Designing a nanobody against a GCN5-related N-acetyltransferase

The target is a GCN5-related N-acetyltransferase from Pseudomonadota, possibly a single domain of it: MTGKLTARITHLEMSARQAVQVPVPSGIRLAMMRAGAMPVHYYRYLYEQIGRKHHWMMRRVQTDAEVAAVIHADTTEIHVLYAEGCPAGFVELDLTALPEAAEIVYFGLIDDFQGRGLGKFFLSEAISAAWAHGPEKVTIHTNTLDSPRALQLYQKMGFVPVGWSEEVIEPWE

The starting nanobody, numbered sequentially rather than by an antibody scheme, is: QVQLVESGGGLVQAGGSLRLSCAASGFTFSRSSMAWYRQAPGKEREWVAAIAPEGGSTKYADSVKGRFTISRDNAKNTVYLQMNSLKPEDTAVYYCYVRRLGDYWGQGTQVTVSA

All structures and binding changes here are computed predictions, not measurements.

Round 1 makes three substitutions in the nanobody's CDR3: R99L, R100T and L101N. The variant is predicted to bind far worse. Originally, Arg99 forms salt bridges with target Glu92 and Asp94, Arg100 pairs with target Glu167, and Leu101 rests against target Ile9 and Glu167. The variant has no reliable binding position. Losing two positive charges facing acidic residues is a plausible cause, though the three effects cannot be separated.

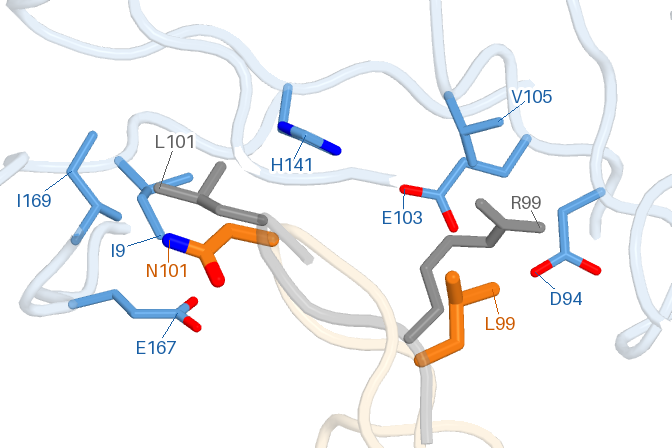
R99L and L101N are overlaid on the earlier pose near target Ile9, Asp94 and Glu167, with old side chains gray, new ones orange and target residues blue. In every panel, a dashed line is a polar contact in that particular model; the text goes by what most predictions agree on, which may be fewer bonds.

Round 2 tries R31I in CDR1 of the starting design, and predicted binding is far worse. Arg31 has no consistent contact with the target, yet with isoleucine the nanobody cannot be placed confidently. The contacts do not explain this.

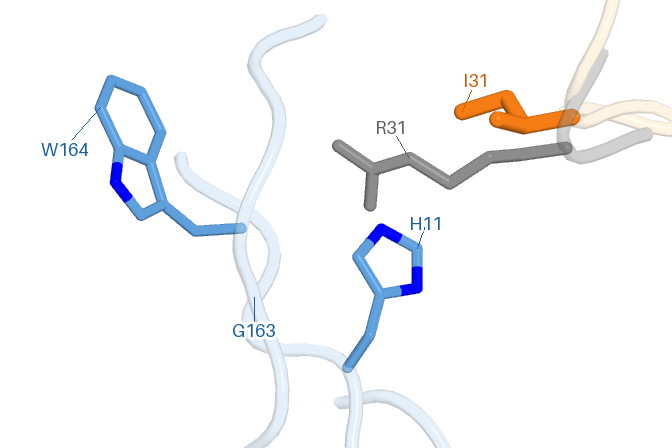
R31I is shown with target His11, Gly163 and Trp164.

Round 3 combines Y97L, R99G and L101I in CDR3, giving far worse predicted binding. In the starting design, Tyr97 lies against target Val70, beside the contacts of Arg99 and Leu101. Glycine cannot replace arginine's salt bridges, and the other substitutions reshape packing side chains. Any of them could be why no dependable complex emerges.

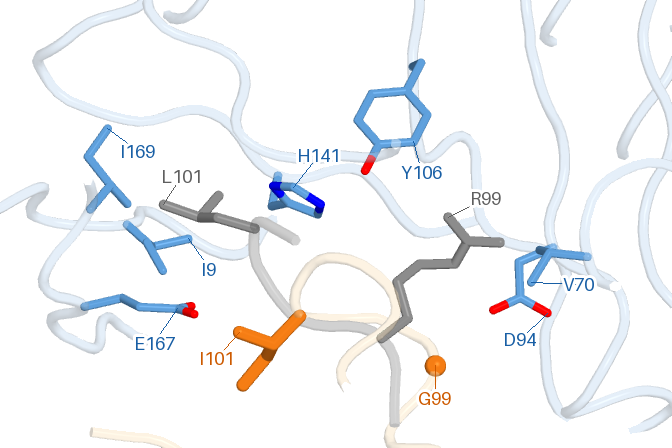
L101I and R99G are overlaid on the earlier pose near target Ile9, Asp94 and Glu167.

Round 4 introduces G55R in CDR2, and the nanobody is predicted to bind far better. Gly55 has no lasting contact, whereas Arg55 forms a salt bridge with target Glu136, lies against target Glu100 and hydrogen-bonds to it through the backbone. A long, positive side chain appears to suit this acidic patch. The gain comes even though binder Arg45 loses its salt bridge to target Glu66 and binder Lys59 loses its hydrogen bonds. This becomes the best design so far.

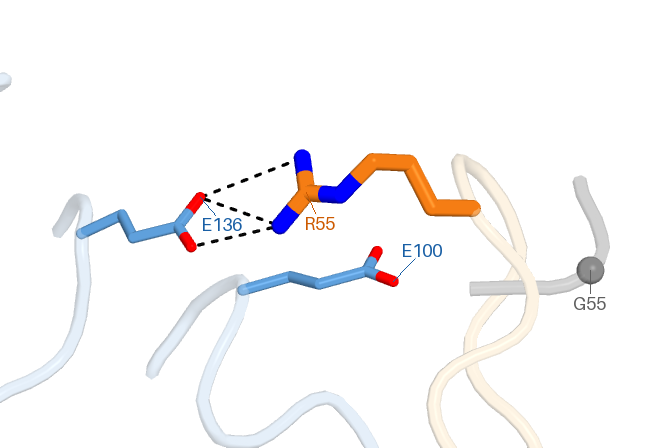
G55R is shown with target Glu100 and Glu136, with the old binder overlaid on the new pose.

Round 5 adds S33G in CDR1, which is predicted to bind far worse. Ser33 packs against target Thr96 and hydrogen-bonds to it, while glycine only grazes it. Binder Ser57 also loses its backbone hydrogen bond to target Glu100, so a small side chain at position 33 may help seat CDR2. Serine stays.

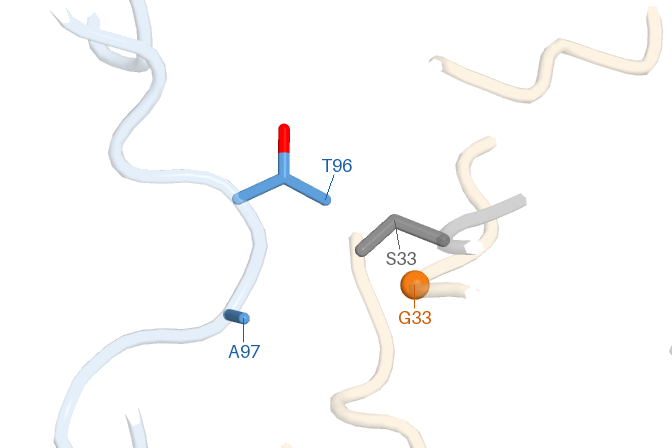
S33G appears beside target Thr96 and Ala97.

Round 6 tests G102Q in CDR3, and predicted binding gets worse. Gly102 only brushes target Met58. Glutamine reaches target Met57, but binder Asp103 loses its backbone hydrogen bond to target Gln62, and binder Trp105 leaves target Ala69. Here the new contact seems not to repay those losses, and the variant is set aside.

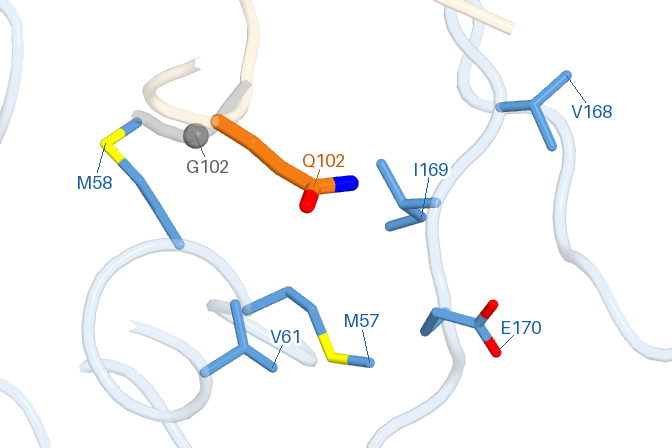
G102Q is shown with target Met57, Met58 and Val168.

Round 7 brings together T28N, D103R and Y104H. The result is predicted to bind far worse. Binder Asp103 has a salt bridge to target Arg59, Tyr104 skims target Met58, and Thr28 has no regular partner. None of the replacements holds a contact, and the nanobody shifts. Reversing the charge opposite target Arg59 is a likely contributor, but it is not tested alone.

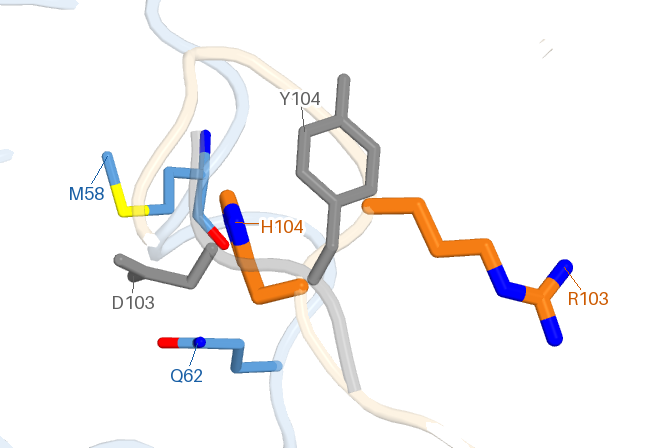
D103R and Y104H are shown near target Met58 and Gln62, with the old binder overlaid on the new pose.

Round 8 makes the single substitution R99N, and predicted binding is far worse. In the best design so far, Arg99 pairs with target Glu92 and lies against target Val105, despite the like charge of target Arg59 nearby. Short, neutral asparagine leaves no convincing binding position, suggesting that arginine's reach and charge outweigh that repulsion.

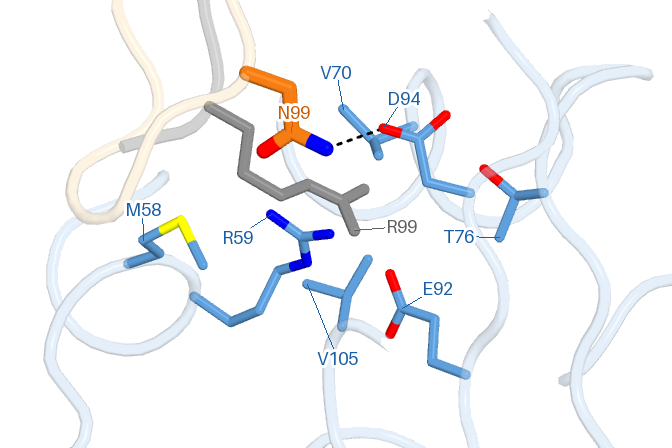
R99N is shown among target Arg59, Glu92, Asp94 and Val105.

Round 9 applies S33T, E54V and G102Q to the G55R design, and the variant is predicted to bind better. Binder Glu54 has a salt bridge to target Lys137 but sits near the like charge of target Glu100. Valine removes both interactions, and its backbone hydrogen-bonds to that glutamate. Binder Gln102 again meets target Met57 and now also hydrogen-bonds to the backbone of target Val168, while Thr33 touches target Thr96 more lightly than serine does.

The nanobody shifts, losing framework contacts at Tyr37 and Glu44 as its Lys59 regains a hydrogen bond to the backbone of target Leu98. This round alone cannot divide the credit, and all three substitutions enter the best design so far.

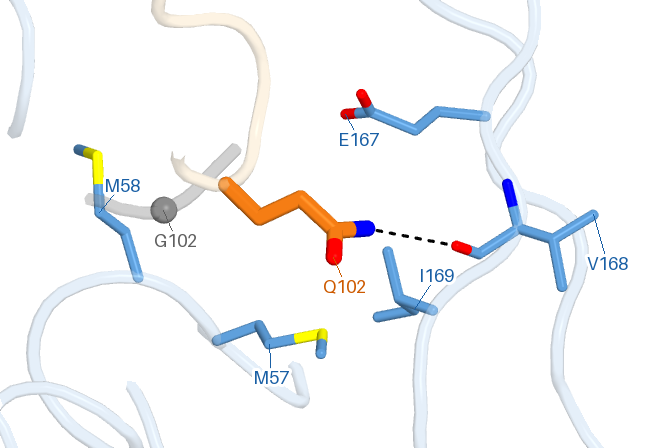
G102Q is shown with target Met57, Glu167 and Val168.

Round 10 reverts one position with Q102G, which is predicted to bind far worse. The contacts with target Met57 and Val168 vanish, the nanobody moves, and binder Lys59 loses its hold on target Thr75, Thr96 and Leu98. Gln102 therefore stays. The contrast with round 6 suggests that its value depends on Thr33, Val54 or both, perhaps because they let it reach the target backbone.

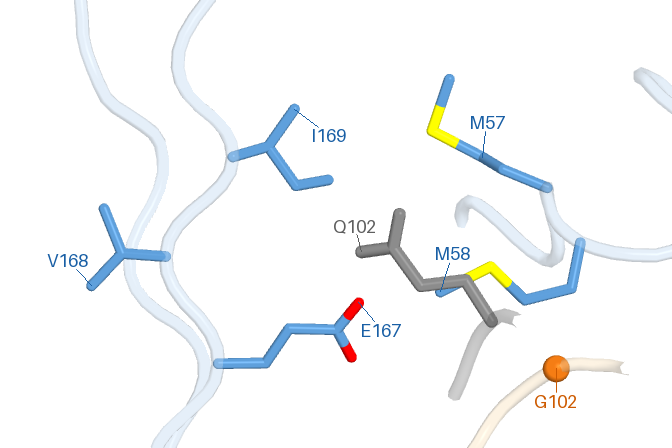
Q102G appears beside target Met57, Met58 and Val168.

Round 11 tries R100L, and the nanobody is expected to bind far worse. Arg100 forms a salt bridge with target Glu167 and a hydrogen bond to the backbone of target Glu166. Leucine's side chain can make neither, which probably explains why no trustworthy complex is found.

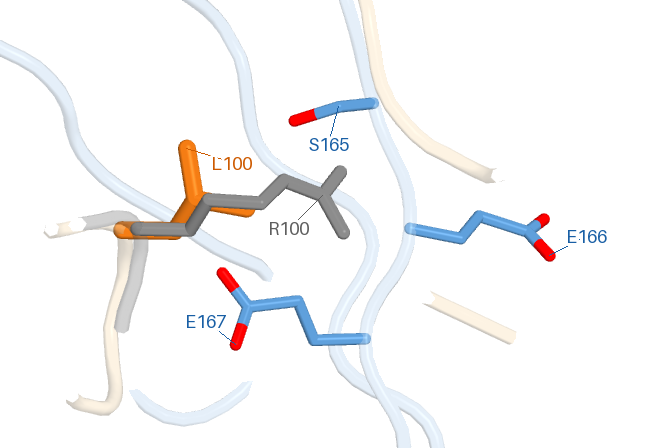
R100L is shown with target Ser165, Glu166 and Glu167.

Round 12 combines R31F, V54Y and Y104S, with far worse predicted binding. Tyr54 gains packing against target Glu100, Ala101 and Lys137 but lacks valine's backbone hydrogen bond. Ser104 loses tyrosine's packing and hydrogen bond with target Glu167, and Phe31 loses arginine's faint contacts. Extra packing seems a poor trade for these polar interactions, although no single substitution can be blamed.

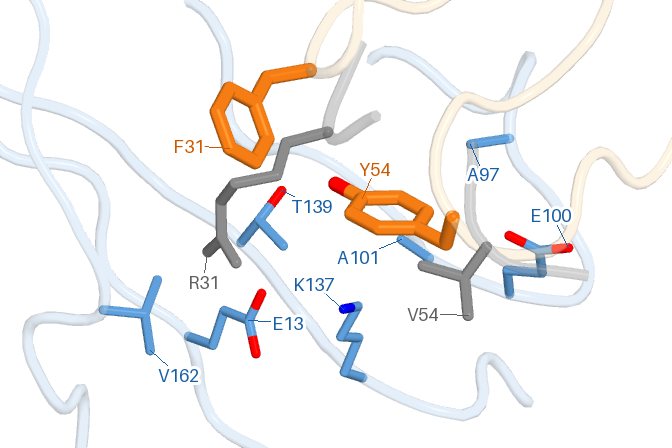
V54Y and R31F are shown with target Glu13, Glu100, Ala101 and Lys137.

Round 13 introduces T33W, P53Y and G56N. Predicted binding is again far worse. Trp33 packs more fully against target Thr96 and Ala97, while Tyr53, like proline, makes only glancing contact. Asn56 loses glycine's backbone hydrogen bond to target Glu100, and binder Arg55 stops packing there. The larger side chains may together disturb the fit of CDR2.

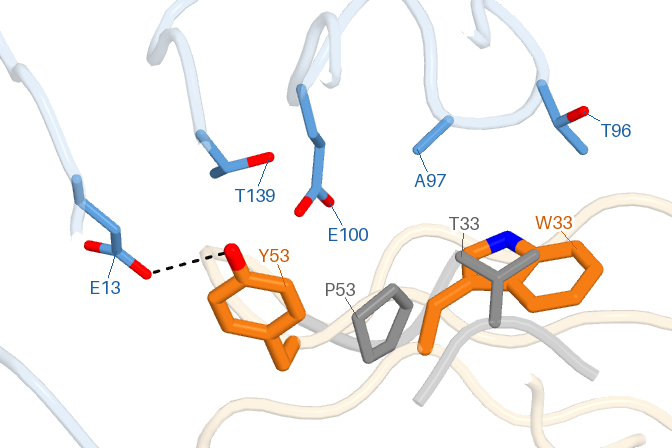
T33W and P53Y appear near target Thr96, Ala97 and Glu100.

Round 14 tests R31E, S32K and R100L, and this variant is predicted to bind far worse. Binder Arg31 and Ser32 have little or no contact to lose, but Arg100 engages target Glu166 and Glu167. No reliable placement remains. R100L alone has that effect in round 11, so little can be concluded about the other two.

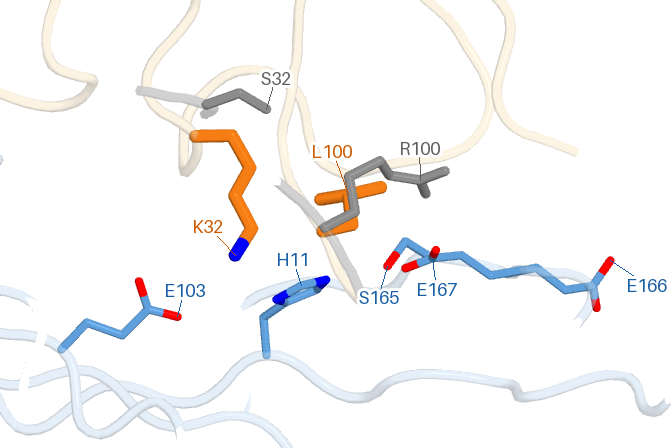
R100L and S32K are shown with target His11, Glu103, Glu166 and Glu167.

Round 15 makes D103Y, which is predicted to bind worse. Asp103 lies against target Met58 and hydrogen-bonds to target Gln62. Tyrosine packs against both and hydrogen-bonds to target Arg59 instead, but binder Leu101 loses its backbone-to-backbone hydrogen bond with target Met58. Accommodating the ring may nudge the loop out of place, and aspartate is kept.

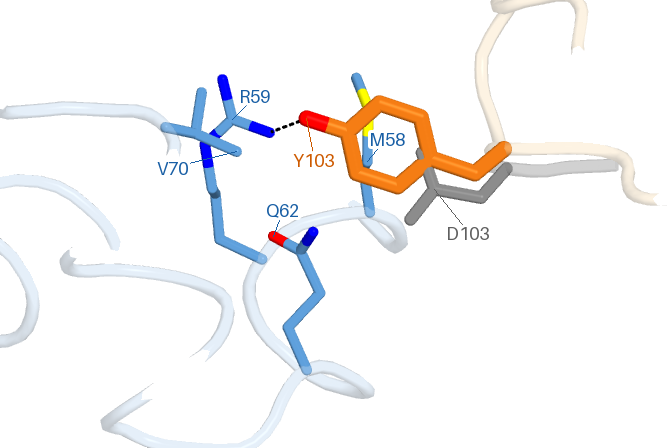
D103Y is shown with target Met58, Arg59 and Gln62.

Round 16 combines T33I, L101Y and Q102Y, and predicted binding is far worse. Beforehand, Thr33 makes only light contact, Leu101 fits against target Ile9, Glu167 and Ile169, and Gln102 links target Met57 and Val168. The variant cannot be positioned with confidence. Two adjacent rings may crowd this site, though their effects are not isolated.

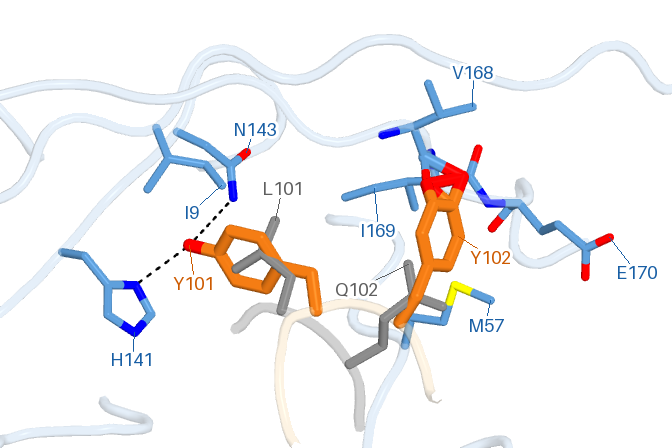
L101Y and Q102Y appear among target Ile9, Met57, Val168 and Ile169.

The best design overall comes from round 9. It carries S33T, E54V, G55R and G102Q, and is predicted to bind far better than the start, with a confidently modelled interface.

Its sequence is: QVQLVESGGGLVQAGGSLRLSCAASGFTFSRSTMAWYRQAPGKEREWVAAIAPVRGSTKYADSVKGRFTISRDNAKNTVYLQMNSLKPEDTAVYYCYVRRLQDYWGQGTQVTVSA

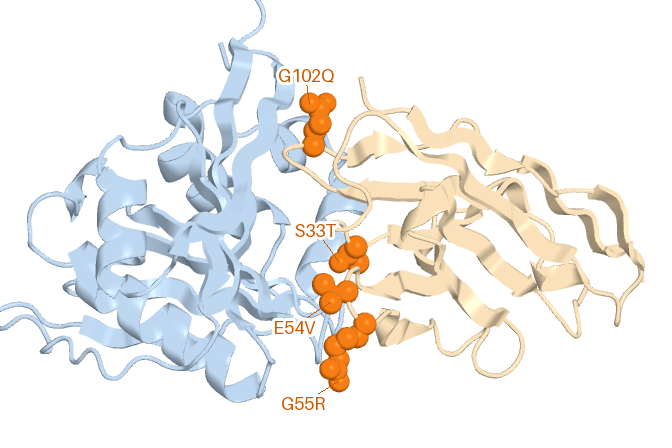
The final complex has the target in pale blue, the binder in pale orange and side chains that differ from the start as orange spheres.

The predictions favor a nanobody that meets this target's acidic patches with CDR2 and CDR3. In CDR2, they favor Arg55 opposite target Glu136, with the backbone of binder residues 54 to 57 hydrogen-bonding to target Glu100 and binder Lys59 reaching target Leu98. Neutral Val54 and small Gly56 fit this arrangement, as does a small hydroxyl-bearing side chain at position 33.

In CDR3, they favor long, positive side chains: Arg99 for target Asp94 and Glu103, and Arg100 for target Glu167. Binder Leu101 supplies hydrophobic packing, Asp103 and Tyr104 add hydrogen bonds, and Gln102 helps in the company of Thr33 and Val54. The predictions disfavor removing either CDR3 arginine, glycine at 33, isoleucine at 31, and bulky substitutions that gain packing at the expense of backbone hydrogen bonds.